# Reworking a minibinder against ribosomal protein S1

The target was 30S ribosomal protein S1 from Actinomycetes, possibly just one domain of it.

Target sequence: MRYADLESGQVLRGVVSSVHNFGLLVDVGGITGLVNAAHLTWSHDITHPDQVARTGDALTVMVVDVDLDRERATFSLKALEPDPLAAFARTALGTTMTGEVIRVAPFGVFVRVAEGIAGLVRDHPAETGDLLRVEITAINLAHRRVTLRPLP

Starting binder sequence: LRVTIVKANPDIEYDLKAYIDPEKGEIIVEFNGTIYTPPNLRTLEFFMDYVKDVYGVELEYELD

A model of the two together, with the target as the first chain:
């Protein structure tokens, strides 16, 4: 197989050739590509790529990008996992809940609404750790954005 | 070994230091508070792809 034979979105079976703190190198038919930390998993509990795979493990990857001139490819594992935001979107829009403020920004606060998912309450004063009652008012899957309205 | 910033990302602050460990001859890259030890130049090139993808910073290297 050659780098010119790869295309974005292609699903391939490969073998981990090495593990690094920035990602996994994966061999596919004599071609090497990187599954960097951003493409490993949706899980926030994973802090090192060796928690996902080891050298010699067989994996299924999706081709994200190919650089023919540099002979390098970017692969994804998480593209083949169920997207947790898509699952959340099916049932969460218009619902209310209590969530914890996990980050404060000048334009508002981010509130945890599910495992690994936070939404934004704009222009709302709060501190990290505060509990807010919120309504999920909008979800944008393309921008990975959840919009919240604070409730009394 | 010299690693330079070809294209910066003005929205982030980062440190960059790269060298060959004089005792072991190993590549050492310190970037944004983390130490990376790619075992060869090919792996260093993949690290640079990681930096570009995650931080939007383009790097290149030259050998002395």
């Amino acid at each position: 197989m050659r780098y010119a034979d790869l295309e974005s979105g292609q699903v391939l079976r490969g073998v981990v050739s090495s593990v690094h703190n920035f990602g996994l190198l994966v061999d596919v038919g004599g071609i090497t590509g990187l599954v960097n930390a951003a493409h490993l998993t949706w899980s926030h509990d994973i802090t090192h790529p060796d928690q996902v795979a080891r050298t010699g493990d067989a994996l299924t990857v999706m081709v994200v990008d190919v650089d023919l001139d540099r002979e390098r490819a970017t692969f994804s594992l998480k593209a083949l996992e169920p997207d947790p935001l898509a699952a959340f979107a099916r049932t969460a829009l218009g619902t209310t809940m209590t969530g914890e403020v996990i980050r404060v920004a000048p334009f508002g606060v981010f509130v945890r609404v599910a495992e690994g998912i936070a939404g934004l309450v704009r222009d709302h004063p709060a501190e990290t750790g505060d509990l807010l009652r919120v309504e999920i008012t909008a979800i944008n899957l393309a921008h990975r954005r959840v919009t919240l309205r604070p409730l009394p | 070994l010299r690693v330079t910033i070809v294209k910066a990302n003005p929205d982030i602050e980062y440190d960059l230091k790269a060298y060959i460990d004089p005792e072991k001859g190993e590549i050492i890259v310190e970037f944004n508070g983390t130490i990376y030890t790619p075992p060869n130049l090919r792996t260093l090139e993949f690290f640079m792809d990681y930096v570009k993808d995650v931080y939007g910073v383009e790097l290149e290297y030259e050998l002395d």

Every structure and effect described here comes from computational prediction, and none was measured.

## The strand and helix facing the target's F22 and R72

The first mutant combined Y36F and F47D. The binder's Y36, on a strand, had rested against the target's N21 and F22, and its helical F47 also touched F22. Following these changes, the complex showed greatly impaired predicted binding, and the binder had no reliable placement. Putting a charge beside the target's F22 ring seems the harsher change, although the lost tyrosine hydroxyl could also have mattered.

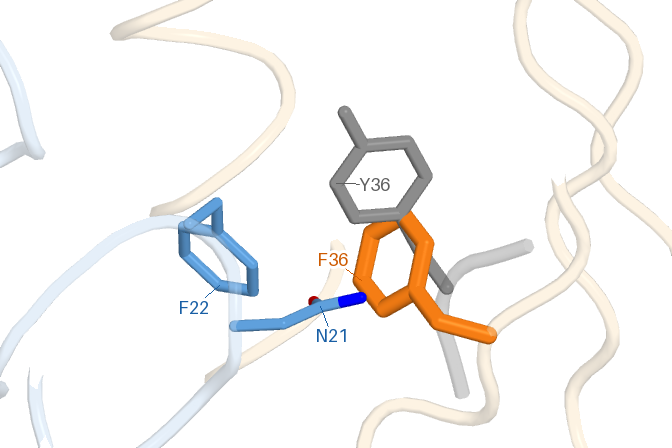
Y36F near the target's N21 and F22, with the mutant overlaid on the earlier pose (old side chain gray, new one orange, target residues blue). In every panel, a dashed line is a polar contact in that particular model; the discussion ignores those that don't recur across predictions.

Next came R42K and E45D, both in the binder's helix. R42 had hydrogen-bonded to the target's Y3 and the backbone of E71, while E45 lay against the target's R72 and formed a salt bridge with it. What the pair produced was tighter predicted binding. D45 kept both interactions with a shorter side chain, and K42 made no lasting contact, so the contacts don't explain the gain. This mutant became the template, the design on which further changes were built.

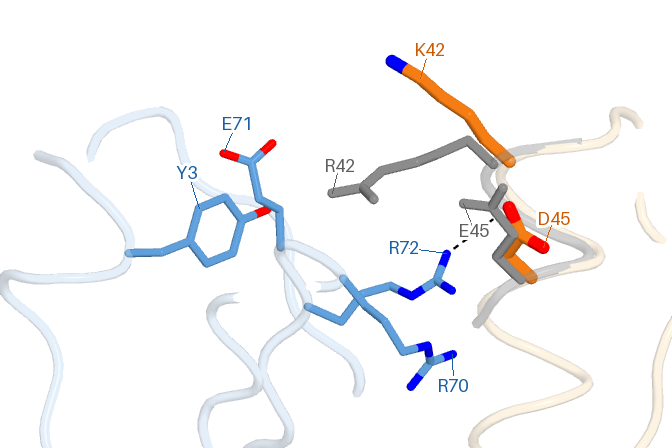
R42K and E45D with the target's Y3, R70, E71 and R72.

D45M removed the acid paired with the target's R72, and V54A shortened a helix residue that only grazed the target's N36 and A38. With both in place, the binder was predicted to bind far less readily, and no convincing complex emerged. Methionine may be a poor partner for arginine's charged tip, or alanine may have left the helix less well supported.

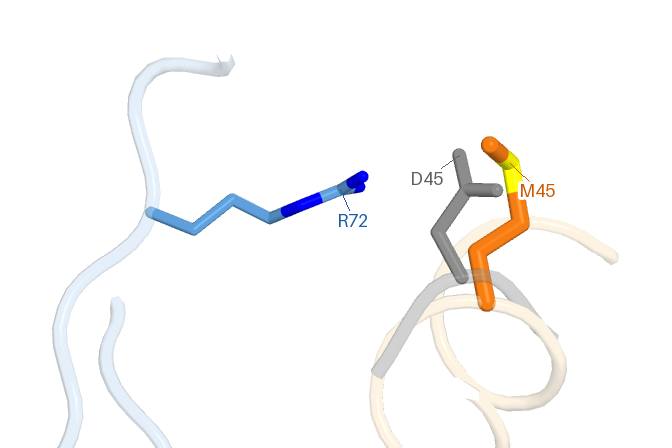
D45M beside the target's R72, with the mutant overlaid on the earlier pose.

## The helix beside the target's N36

Y50F was paired with V54I. The binder's Y50 had lain against the target's F22 and N36, with V54 at the fringe of the interface. Following these changes, modelled binding was impaired. F50 kept the same neighbours, and I54 now pressed against the target's A38. The missing hydroxyl or the extra bulk could have been responsible, but the contacts don't say which.

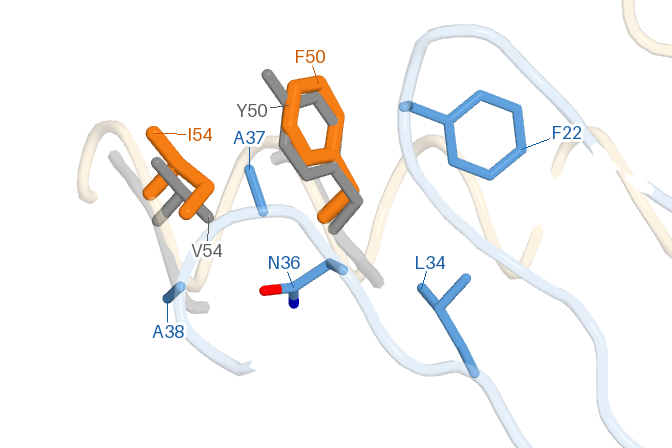
Y50F and V54I among the target's F22, L34, N36, A37 and A38.

Y50F appeared again with D53Y, which replaced a binder aspartate hydrogen-bonded to the target's N36 and H39. The result was much weaker predicted binding. F50 again held its contacts, but Y53 lost both hydrogen bonds and settled against the target's T74. Since this mutant fell further than the previous one, a large ring probably substitutes poorly for that compact hydrogen-bond acceptor.

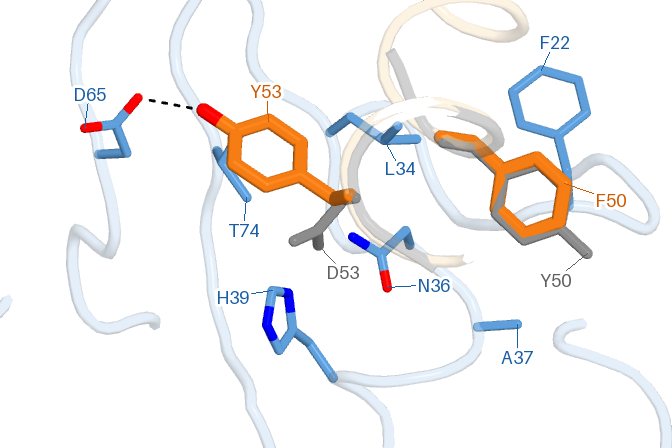
Y50F and D53Y with nearby target residues, including F22, N36, H39 and T74.

## The strand and loop along the target's H20 to F22

Y36Q and P39A altered the binder's tyrosine on the target's N21 and F22, and its loop proline on the target's H20. This binder was expected to bind much less readily, and its position became uncertain. Two rigid rings had gone at once, plausibly costing both packing surface and a well-defined loop shape.

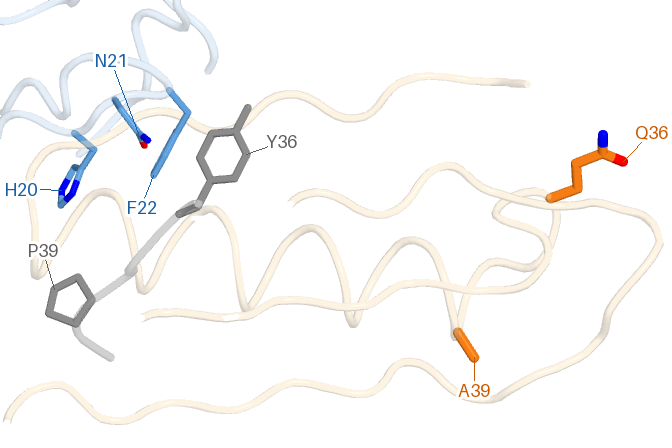
Y36Q and P39A by the target's H20, N21 and F22, with the mutant overlaid on the earlier pose.

Y36S changed the same tyrosine, while D49E lengthened a binder helix residue that formed salt bridges with the target's R70 and R72. Following the two changes, computed binding was severely impaired, with no trustworthy arrangement of the chains. Serine cannot cover the target's F22 as a ring can, though the longer acid may have added to the loss.

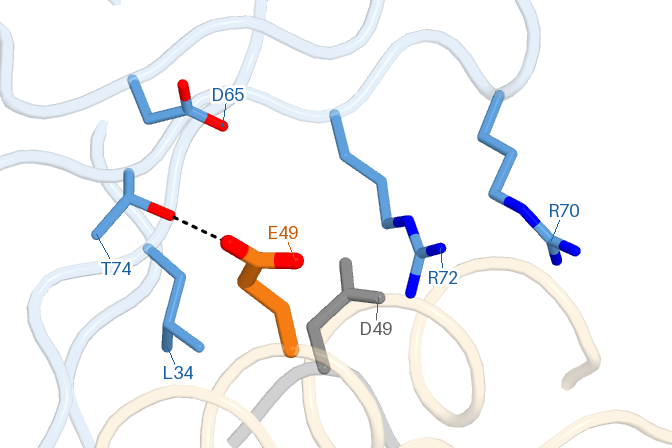
D49E with the target's L34, D65, R70, R72 and T74.

Y36A came with D45L, altering the binder's contacts with the target's N21 and F22 on one side and R72 on the other. What they produced was far weaker predicted binding, again without a dependable docking position. Alanine offers little packing surface, and leucine's side chain cannot hydrogen-bond to arginine. Every mutant lacking Y36 had fared badly, but each had also carried a second change.

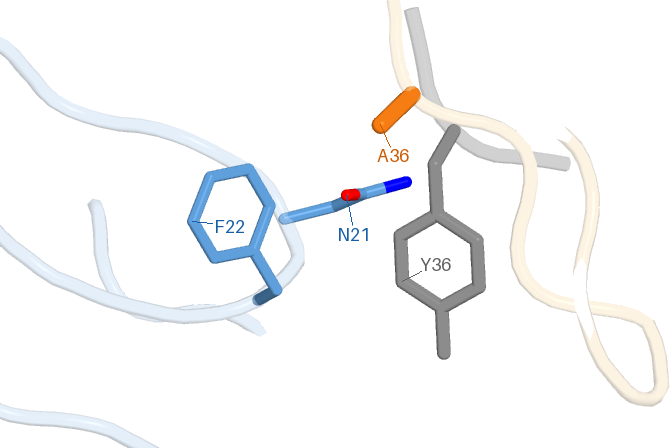
Y36A next to the target's N21 and F22.

## The middle of the helix and the target's sheet

F46Y was combined with D53Y. The binder's F46 had nestled among the target's L25, T32, G33, L34 and R72, while D53 hydrogen-bonded to the target's N36 and H39. The modelled binder now bound far less readily. Y46 kept most of its packing and added a hydrogen bond to the target's T32 backbone. Y53 touched the target's A38 and H39, bonding to H39 but no longer to N36. New hydrogen bonds were evidently no guarantee of a better fit, and D53Y had now featured in two large losses.

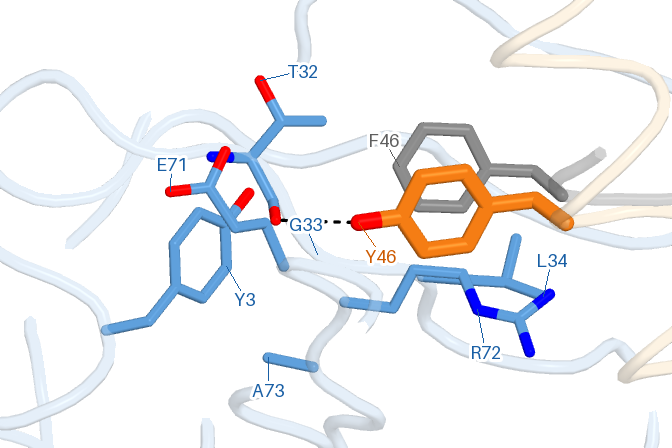
F46Y among target residues including T32, G33, L34 and R72.

F46G and Y50E replaced the binder rings lying on the target's L25 and L34 patch and on its F22 and N36. Following this pair, predicted binding dropped sharply, and no credible complex formed. Glycine probably left the hydrophobic patch uncovered and loosened the helix, while glutamate brought charge to the target's F22.

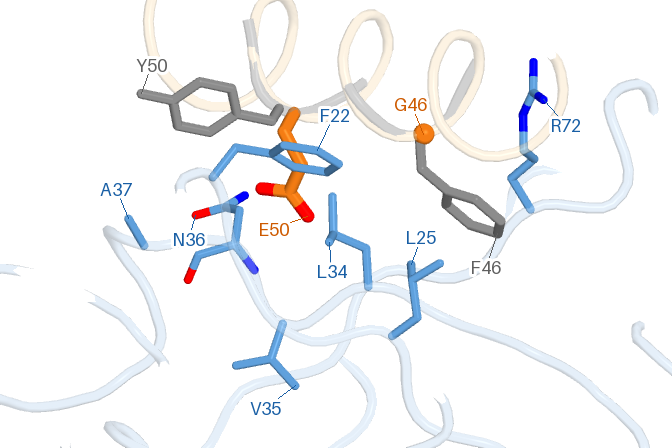
F46G and Y50E near the target's F22, L25, L34, N36 and R72, with the mutant overlaid on the earlier pose.

## The helix between the target's H20 and its arginines

T43S trimmed a binder residue that sat against the target's H20 and F22, and D49E extended the acid bridging the target's R70 and R72. Together they produced weaker predicted binding. S43 only brushed the target's F22 and L25. E49 gave up its salt bridges, instead hydrogen-bonding to the target's N36 and T74 and lying against R72 and T74. The binder's D45 stopped packing against the target's R72 but gained a backbone hydrogen bond to it and a salt bridge with R70. Losing threonine's methyl group may have loosened the fit, though the rearranged acids complicate that reading.

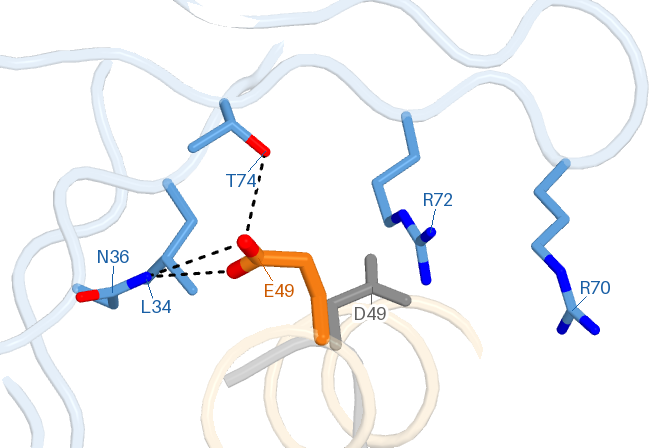
D49E with the target's L34, N36, R70, R72 and T74.

T43V and D49S revisited the same positions, the threonine on the target's H20 and F22 and the aspartate between its arginines. The binder was now predicted to bind more readily. V43 kept threonine's contacts and also reached the target's L25, suggesting that a methyl suits this largely nonpolar spot better than a hydroxyl. S49 simply rested on the target's R72. Meanwhile, the binder's D45 gained a salt bridge with the target's R70, and K42 hydrogen-bonded to the backbone of R70 and E71. Neither change was tested alone, and both passed into the new template.

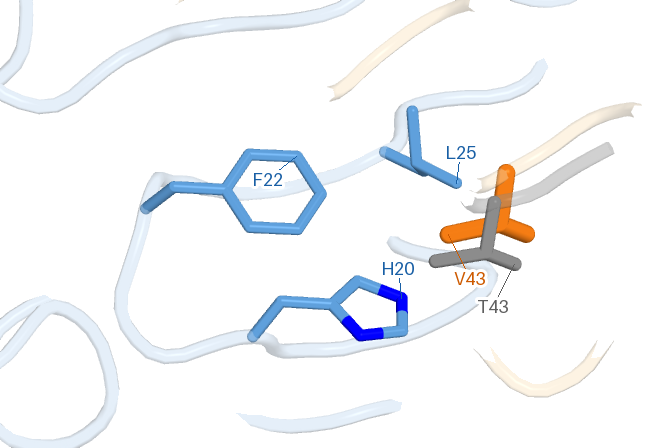
T43V against the target's H20, F22 and L25.

N9D changed a binder loop residue with no persistent target contact. Its partner, D45S, replaced an acid that bridged the target's R70 and R72, and also packed against R72 and made a backbone hydrogen bond with it. Following these changes, the complex showed improved predicted binding. D9 still made no lasting contact. S45 kept the backbone bond and made another hydrogen bond to the target's R72, while the binder's K42 lost its bonds to the target's backbone. A small polar group seems to be enough here, but with several contacts lost, the gain has no clear explanation. This mutant became the template.

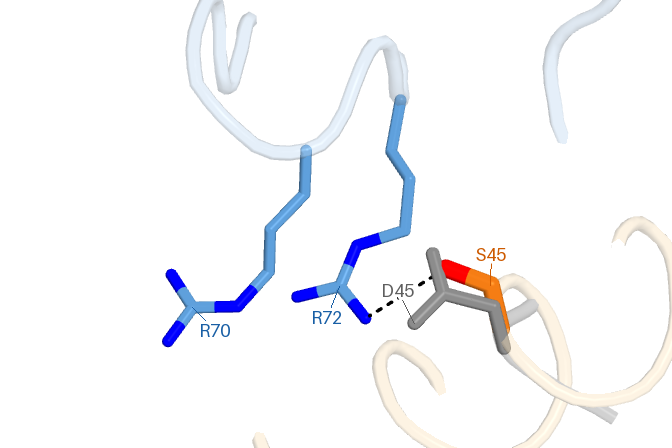
D45S beside the target's R70 and R72.

## The aromatic face and its polar edges

F46V shrank the binder's ring on the target's L25, T32, G33, L34 and R72. E60P removed a binder strand residue's salt bridge with the target's R70. The outcome was much weaker computed binding, with no settled placement. Valine probably could not fill the space the ring had occupied, and proline may have disrupted the strand by removing a backbone hydrogen-bond donor.

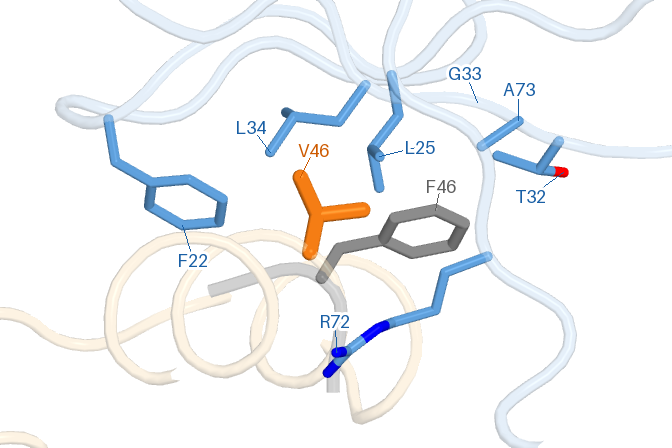
F46V near the target's L25, T32, G33, L34 and R72, with the mutant overlaid on the earlier pose.

Y50W enlarged the binder's ring on the target's F22 and N36, and D53N neutralized the acid bonded to the target's N36 and H39. This binder was expected to bind far less readily, and it could not be placed reliably. Tryptophan may have been too broad for the site, or asparagine a poorer hydrogen-bond acceptor than aspartate.

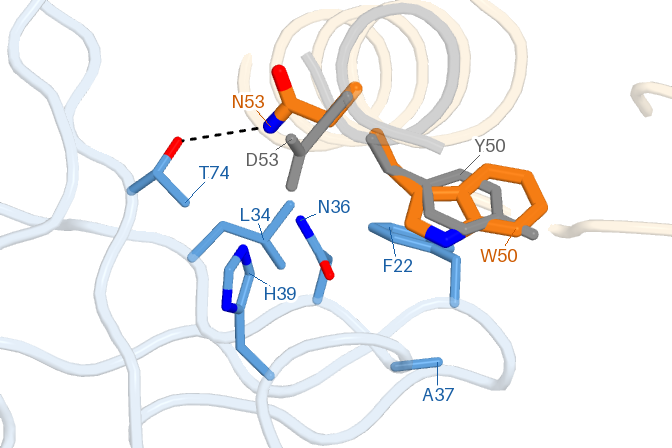
Y50W and D53N with target residues including F22, N36 and H39.

F47W and V54L added bulk where the binder touched the target's F22 and skimmed its N36 and A38. Following these changes, modelled binding was greatly impaired. W47 still lay on F22, and L54 now leaned on N36. The contacts show no obvious fault, although larger side chains could have strained the seating of the helix.

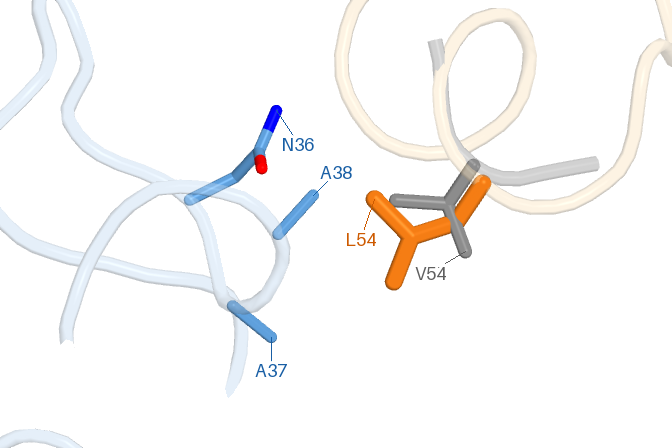
V54L near the target's N36, A37 and A38.

D53S and V54K changed neighbours in the binder's helix, one bonded to the target's N36 and H39 and the other just reaching N36 and A38. What they produced was far weaker predicted binding. S53 held on to N36 but lost H39, and K54 found no stable partner. Serine may be too short to serve both target residues, and the cost of the lysine cannot be separated from that loss.

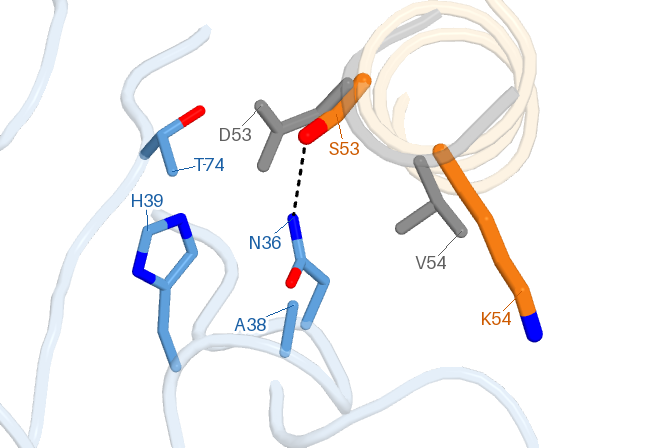
D53S and V54K with the target's N36, A38, H39 and T74.

## The interface as a whole

The best design carried N9D, R42K, T43V, D45S and D49S. Its predicted binding was far better than that of the starting binder, and its interface was modelled with confidence.

Final binder sequence: LRVTIVKADPDIEYDLKAYIDPEKGEIIVEFNGTIYTPPNLKVLSFFMSYVKDVYGVELEYELD

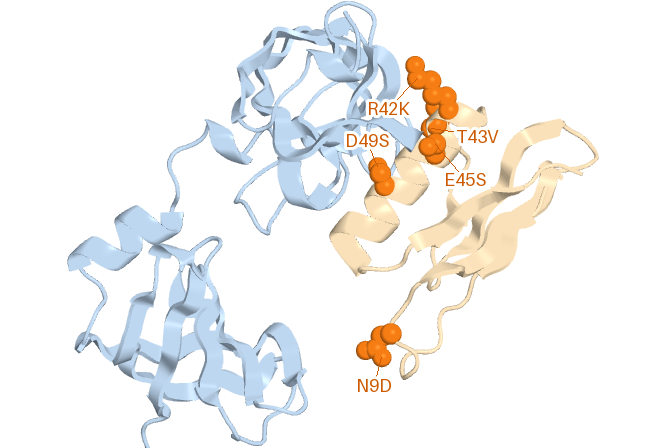
The final complex, with the target in pale blue, the binder in pale orange and side chains that differ from the start as orange spheres.

Because changes always came in pairs, the lessons for single positions are inferences. The predictions favor a binder that keeps its aromatic face: F46 on the target's L25 and T32 to L34, with Y36, F47 and Y50 around the target's F22. Alongside these, the binder's I35 makes a backbone hydrogen bond to the target's N21, P39 rests on the target's H20, and a compact nonpolar V43 covers the target's H20 and L25.

At the polar edges, the predictions favor aspartate at binder position 53, reaching both the target's N36 and H39, with valine beside it at 54. Near the target's R72, small polar serines at binder positions 45 and 49 did well without salt bridges, while the binder's E60 supplied one to the target's R70. The changes to avoid, judging by the predicted losses, are shrinking, enlarging or charging the aromatic residues, replacing D53 or V54, putting a large hydrophobic side chain at 45, and lengthening the acid at 49.